Design review of a nanobody against a DUF4286 family protein

The nanobody covered a surface of strands and adjoining helices on its target, a DUF4286 family protein from Bacteroidota, where aromatic and aliphatic side chains lay among polar and charged ones. Nothing was measured: all structures and effects on binding were computed.

Target sequence: MIIYNTTFSVPKKLQEAFIDFIRDEYIPLSIQNNLLVEPRLTRVFSMDENGDTSYALEFKVFTIEALEQWNSTTGKELRLLISSKFGQEIQGFATLLHTVEL

Starting nanobody: EVQLVESGGGLVKPGGSLRLSCAASGFTIKYYMLFWFRQAPGKEREFVSAIDVWGFTKYADSVKGRFTISRDNAKNSLYLQMNSLRAEDTAVYYCVTQNPEEDDPPLYWGQGTLVTVSS

Modelled complex:
């Protein structure tokens, strides 16, 4: 099982709009083709004096191939949508994680 | 074994340019976030730049507009183009990656390459 994580640095003035966008547009579009599942949005505890808060948005994906398929269409469209709505003030930064069995 | 080997460091005059390379072996970089860090003499390691799995980049404020990080997944390599170099850029530069799945040190570090900016 792969965790697809995207970290966003979000200025204070845009936090409400960012959360609305994630809930109403980003997550619904991300999961509509059933390649990514189980969305989770968390906020990083932060002492950032620049006024930015980090958010982590995680999805589960079963295979690298499914993630690559998702990215070639939906992922590219969503990155353009973020840029269109927030410009350079909010950018997503992706990492891949494996679940470690406990 | 996972290895990161930096090259391209050297002596350069202020205002000059260098291109650093990092060759990865033992894993494919395609699925990993990659970083450049640097450490000046007597200072702590500091973040320079990062590039994510899709090619999106971040930079420390001190290097924005002068440095460009890039990756070549086919060559399994990471690069740092450094332009308009300043004396304060003098440091050992490290290539860093997120850990592959089997072991849990969170990051792998290269041995570093020395960049000296001096007139």
């Amino acid at each position: 099982m792969i965790i697809y994580n995207t970290t966003f640095s979000v200025p204070k003035k845009l936090q409400e709009a960012f959360i609305d966008f994630i809930r109403d547009e980003y997550i619904p579009l991300s999961i509509q083709n059933n390649l990514l599942v189980e969305p989770r949005l968390t906020r990083v505890f932060s002492m950032d004096e620049n006024g930015d808060t980090s958010y982590a948005l995680e999805f589960k994906v079963f295979t690298i191939e499914a993630l690559e398929q998702w990215n070639s269409t939906t992922g590219k469209e969503l990155r353009l949508l973020i840029s269109s709505k927030f410009g350079q003030e909010i950018q997503g930064f992706a990492t891949l994680l494996h679940t470690v069995e406990l | 074994e996972v290895q990161l080997v930096e090259s391209g460091g050297g002596l350069v005059k202020p205002g000059g340019s260098l291109r650093l390379s990092c060759a990865a072996s033992g894993f494919t970089i395609k699925y990993y976030m990659l970083f450049w860090f640097r450490q000046a003499p007597g200072k702590e390691r500091e973040f320079v730049s990062a590039i994510d799995v899709w090619g999106f980049t971040k930079y420390a404020d001190s290097v924005k507009g002068r440095f460009t990080i890039s990756r070549d997944n086919a060559k399994n390599s990471l690069y740092l183009q450094m332009n308009s170099l300043r004396a304060e850029d003098t440091a050992v530069y490290y290539c860093v990656t997120q850990n592959p799945e089997e072991d849990d040190p969170p990051l792998y570090w290269g041995q570093g390459t020395l960049v000296t900016v001096s007139s």

Numbering runs sequentially along each chain, not by an antibody scheme. At the start, the binder's CDR1 loop met target Ile64, Glu68, Phe93 and Thr95, while CDR2 spanned strand and helix residues and CDR3 touched target His98. Each mutant was compared with the parent sequence, meaning the best design up to that point, and all mutations were in the binder.

1. With Lys30→Arg, Ala50→Thr and Phe56→Ser, interaction with the target was predicted to be essentially unaffected, and the parent sequence stayed. Arg30 preserved the salt bridge to target Glu68, and Thr50 still lay against target Phe93. Position 56 traded contact with target Arg79 for Phe93.

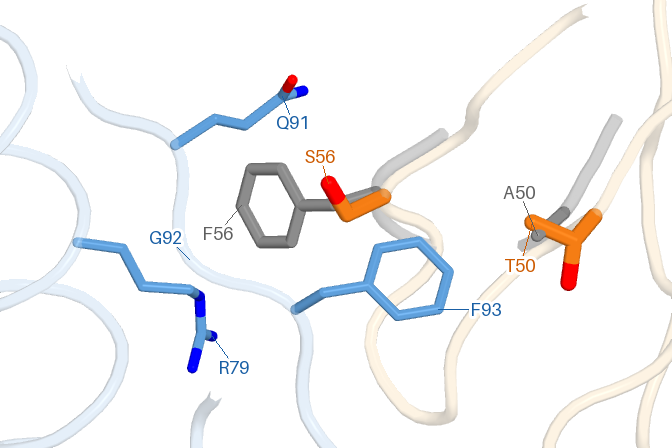
Phe56→Ser and Ala50→Thr, with old side chains in gray, new ones in orange, and target Arg79, Gln91, Gly92 and Phe93 in blue. In every panel, a dashed line is a polar contact in that particular model; the discussion ignores those that don't recur across predictions.

2. The computed effect of Met33→Asp was improved target engagement, and the mutation was carried forward. Aspartate kept methionine's contacts with target Phe93 and Thr95 and added a hydrogen bond to Thr95. A carboxylate is a much better acceptor than a thioether, which probably explained the gain.

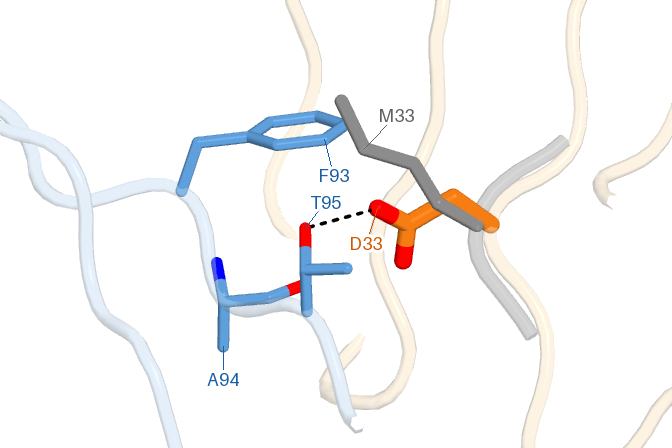
Met33→Asp beside target Phe93, Ala94 and Thr95.

3. Carrying Asp33→Met, Ile51→Tyr and Glu102→His, the binder was predicted to bind far worse than the parent sequence and could not be placed reliably. Methionine removed the side chain that had bonded to target Thr95. Ile51 had only grazed target Phe93 and Glu102 had no stable partner, so contacts alone did not explain so large a loss.

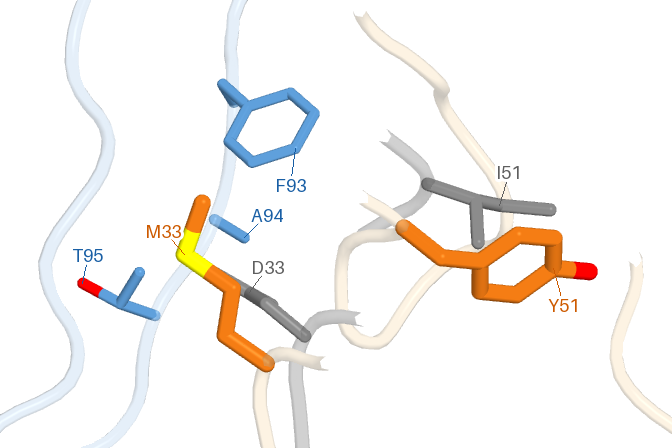
Asp33→Met and Ile51→Tyr near target Phe93, Ala94 and Thr95.

4. With Val53→Ala, Trp54→Phe and Asp103→Glu, the modelled interaction was disfavoured. Phe54 kept contact with target Tyr4, Leu67 and Asn71 and gained others, but lacked the indole NH for a hydrogen bond to Tyr4. Ala53 lost valine's faint touch on target Ala94 and Leu96, and position 103 remained uninvolved. The ring change was a plausible cause, though not isolated here.

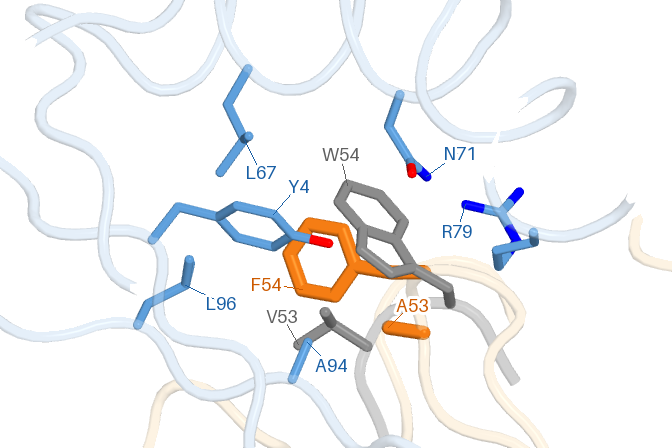
Trp54→Phe and Val53→Ala with target Tyr4, Leu67, Asn71 and Leu96.

5. The predicted effect of Phe56→Glu was better engagement, and this mutant became the parent sequence. Glutamate rested against target Arg79 as phenylalanine had, and the backbone of binder Thr57 gained a hydrogen bond to target Gln91. That bond and a negative charge beside arginine may both have helped.

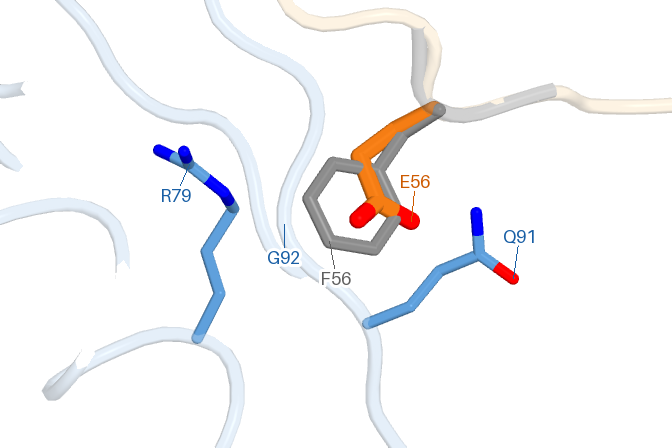
Phe56→Glu beside target Arg79, Gln91 and Gly92.

6. Carrying Lys30→Ser, Ala50→Ser and Glu56→Arg, the binder was expected to bind much more weakly, and no dependable complex emerged. Ser30 could not replace the salt bridge to target Glu68, Ser50 added polarity by target Phe93, and Arg56 would have faced the like charge of target Arg79. Any of these could have contributed.

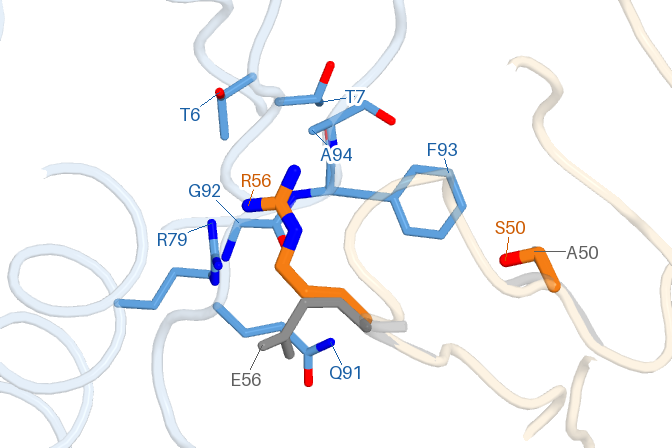
Glu56→Arg and Ala50→Ser laid onto the parent pose, near target Arg79 and Phe93.

7. With Asp33→Met, Asp52→Tyr and Trp54→Tyr, interaction was predicted to be strongly disfavoured, and the binder's placement was uncertain. The replaced side chains had made hydrogen bonds to target Thr95, the Ala94 backbone and Tyr4, respectively. Disturbing all three while adding bulk at position 52 was probably too much.

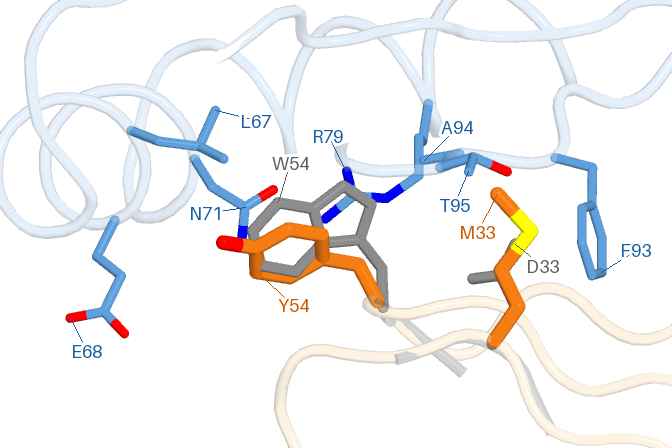
Trp54→Tyr and Asp33→Met overlaid on the parent pose, with target Leu67, Asn71, Phe93 and Thr95.

8. The modelled effect of Val53→Ala, Glu56→Trp and Pro100→Ile was improved engagement, and all three were kept. Where glutamate had met only target Arg79, Trp56 also reached target Thr6, Phe8, Tyr26, Ile82, Gly92 and Phe93 and hydrogen-bonded to Tyr4. The pose shifted: binder Trp54 lost its bond to Tyr4 but gained target Ile64 and Glu68, and binder Asp33 lost its bond to target Thr95. Ala53 gave up contact with target Ala94, and Ile100 only brushed target Leu96. Filling a largely hydrophobic pocket with an indole seemed the likeliest benefit, although this mutant could not separate the three mutations.

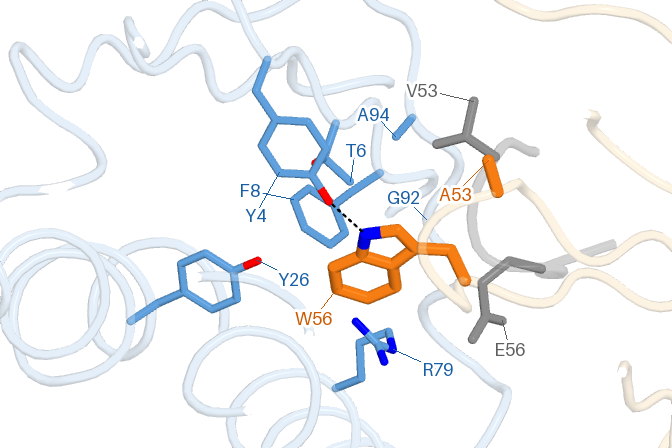
Glu56→Trp and Val53→Ala with target Tyr4, Thr6, Phe8, Tyr26 and Arg79.

9. Carrying Ala50→Arg, the binder was predicted to bind like the parent sequence, which was retained. Arginine exchanged contact with target Phe93 for a hydrogen bond to the target Gly92 backbone. Binder Thr57 and Phe67 gained backbone hydrogen bonds while binder Asp33, Asp52 and Lys58 left Phe93, apparently an even trade.

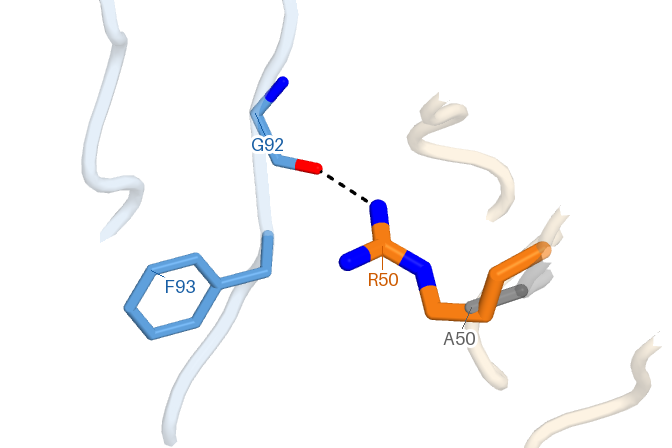
Ala50→Arg beside target Gly92 and Phe93.

10. With Tyr31→Asn, Asp52→Ser and Trp54→Phe, the computed interaction was heavily disfavoured. Tyr31 had lain against target Ile64 and hydrogen-bonded to target Glu68, whereas Asn31 scarcely reached Glu68. Ser52 lost the bond to the target Ala94 backbone, and Phe54 lost Ile64 and Glu68. The smaller side chains seemingly loosened the hold on helix and strand together.

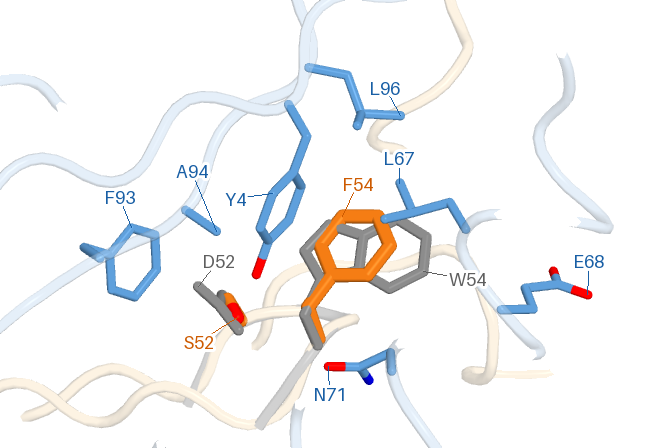
Trp54→Phe and Asp52→Ser near target Tyr4, Glu68, Phe93 and Ala94.

11. The predicted effect of Asp33→Trp, Asp52→Val and Lys58→Gln was greatly reduced engagement. Trp33 and Val52 still touched target Phe93, but valine's nonpolar side chain could not bond to the target Ala94 backbone. Gln58 swapped packing against target Gln91 and Phe93 for a bond to the Gly92 backbone. Binder Lys30 and Tyr31 also lost their polar links to target Glu68, suggesting that the disturbance spread along CDR1.

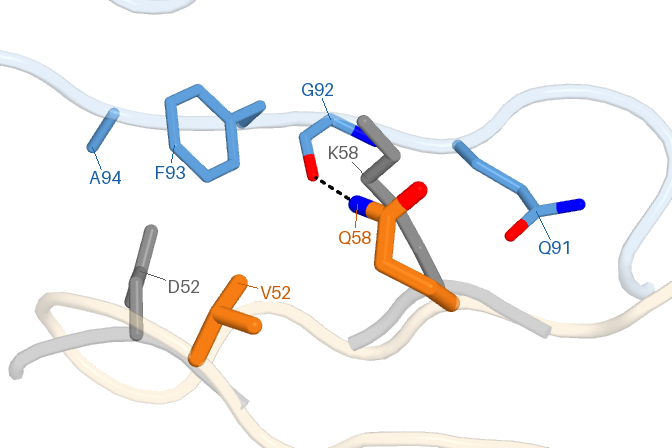
Lys58→Gln and Asp52→Val along target Gln91, Gly92, Phe93 and Ala94.

12. Carrying Trp56→Gln, Lys58→Tyr and Tyr59→Gln, the binder was modelled as binding far worse, with no trustworthy placement. Glutamine offered little to replace the indole among target Phe8, Tyr26 and Ile82. Binder Lys58 and the Tyr59 backbone had both engaged target Gln91, so those mutations may also have mattered.

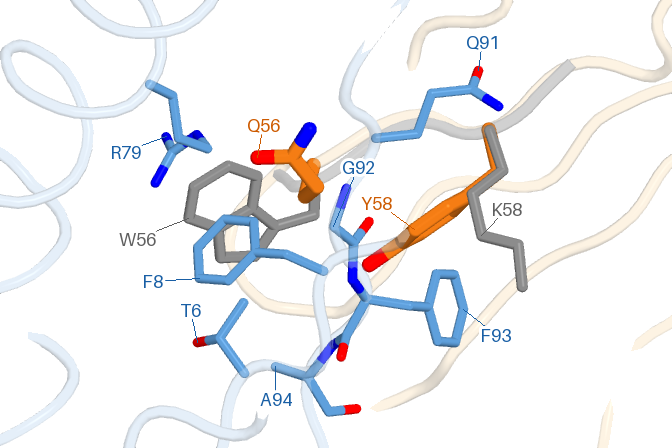
Trp56→Gln and Lys58→Tyr laid onto the parent pose, with target Phe8, Gln91 and Phe93.

13. With Trp56→Ser alone, interaction was predicted to be strongly disfavoured, and no reliable pose was found. This isolated the importance of Trp56, whose pocket serine was presumably too small to fill. Serine had been tolerated in the first mutant, but there it replaced a phenylalanine that touched only target Arg79.

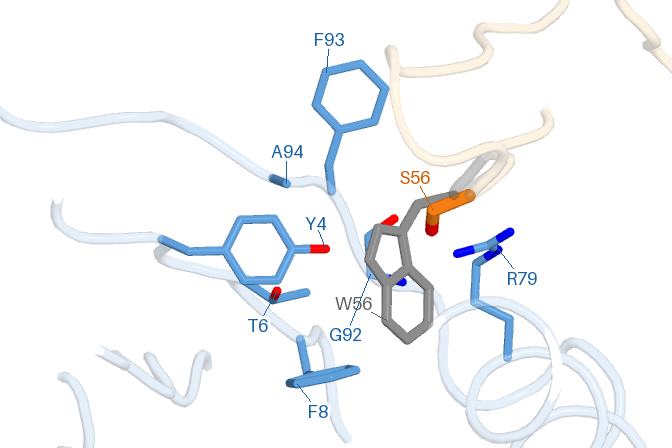
Trp56→Ser overlaid on the parent pose, near target Tyr4, Thr6, Phe8 and Arg79.

14. The computed effect of Trp54→Phe alone was reduced engagement. Phenylalanine kept most of the packing and the backbone hydrogen bonds to target Asn71 and Arg79, and added target Ala94. However, both it and binder Tyr31 stopped packing against target Ile64 and Glu68, suggesting that the larger ring was needed to hold that helix.

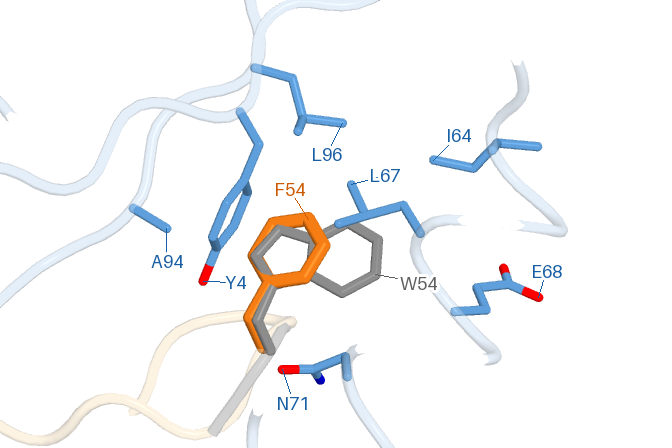
Trp54→Phe among target Tyr4, Ile64, Leu67, Glu68 and Asn71.

15. Carrying Ala50→Asn, the binder was expected to bind about as well as the parent sequence, and the mutation was not kept. Asn50 made no lasting contact, and binder Asp33 and Asp52 also left target Phe93. As with arginine, new backbone bonds from binder Thr57 and Phe67 to target Gly92 and Gln88 may have compensated.

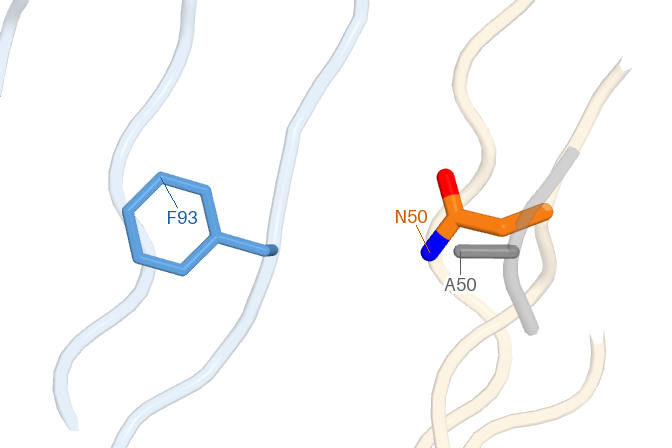
Ala50→Asn beside target Phe93.

16. With Trp54→Ser, the modelled interaction was sharply disfavoured. Serine kept the backbone bonds and hydrogen-bonded to target Tyr4, but lost packing against target Ile64, Leu67, Glu68, Asn71 and Leu96. Binder Tyr31 again lost its helix packing. The order of tryptophan, then phenylalanine, then serine suggested that side-chain surface mattered more here than a bond to Tyr4.

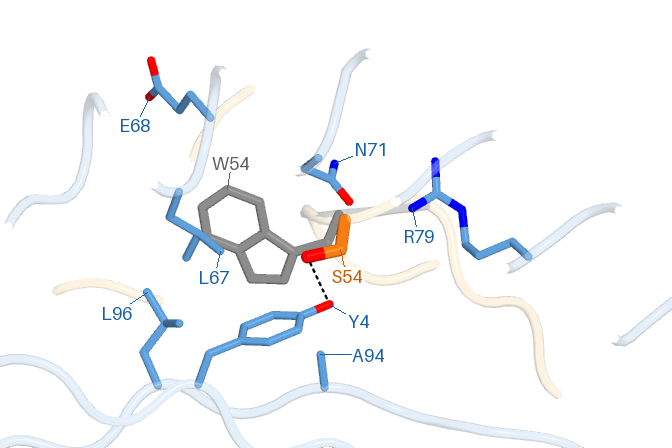
Trp54→Ser with target Tyr4, Leu67, Glu68, Asn71 and Leu96.

17. After Asp33→Asn, predicted engagement was comparable to that of the parent sequence, which stayed in place. Both side chains lay against target Phe93, so the negative charge appeared dispensable in this pose.

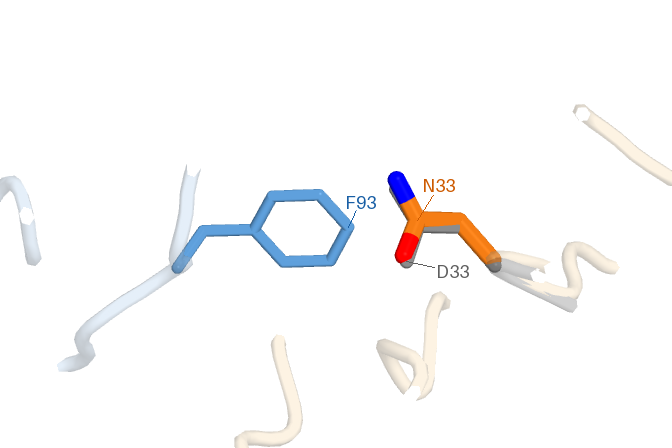
Asp33→Asn beside target Phe93.

The best design overall was the eighth mutant, which differed from the start by Met33→Asp, Val53→Ala, Phe56→Trp and Pro100→Ile. It was predicted to bind far better than the start, with a confidently modelled interface.

Final sequence: EVQLVESGGGLVKPGGSLRLSCAASGFTIKYYDLFWFRQAPGKEREFVSAIDAWGWTKYADSVKGRFTISRDNAKNSLYLQMNSLRAEDTAVYYCVTQNIEEDDPPLYWGQGTLVTVSS

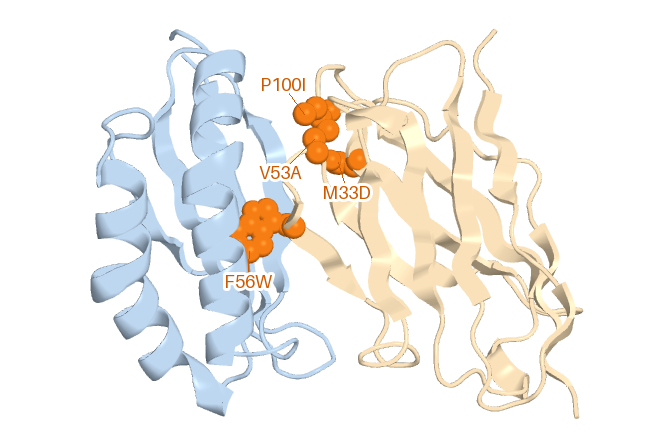
The whole final complex, with the target in pale blue, the binder in pale orange and side chains that differ from the start as orange spheres.

The predictions favoured an interface carried by two CDR2 tryptophans. Binder Trp56 filled the pocket lined by target Thr6, Phe8, Tyr26, Arg79 and Ile82 and hydrogen-bonded to Tyr4. Binder Trp54 reached from target Tyr4 and Leu96 to the helix bearing Ile64, Leu67 and Glu68.

Around them, the favoured design had a positive residue at binder position 30 and a tyrosine at 31 facing target Glu68, binder Asp52 bonded to the target Ala94 backbone, and binder Lys58 against target Gln91 and Phe93. These positions were changed only in combination, so their individual worth remained uncertain. Binder position 33 suited a small polar residue, aspartate or asparagine, while position 50 accepted varied side chains without gain. The predictions argued most clearly against shrinking either tryptophan, and also against combinations that stripped the polar links to target Glu68 or the Ala94 backbone.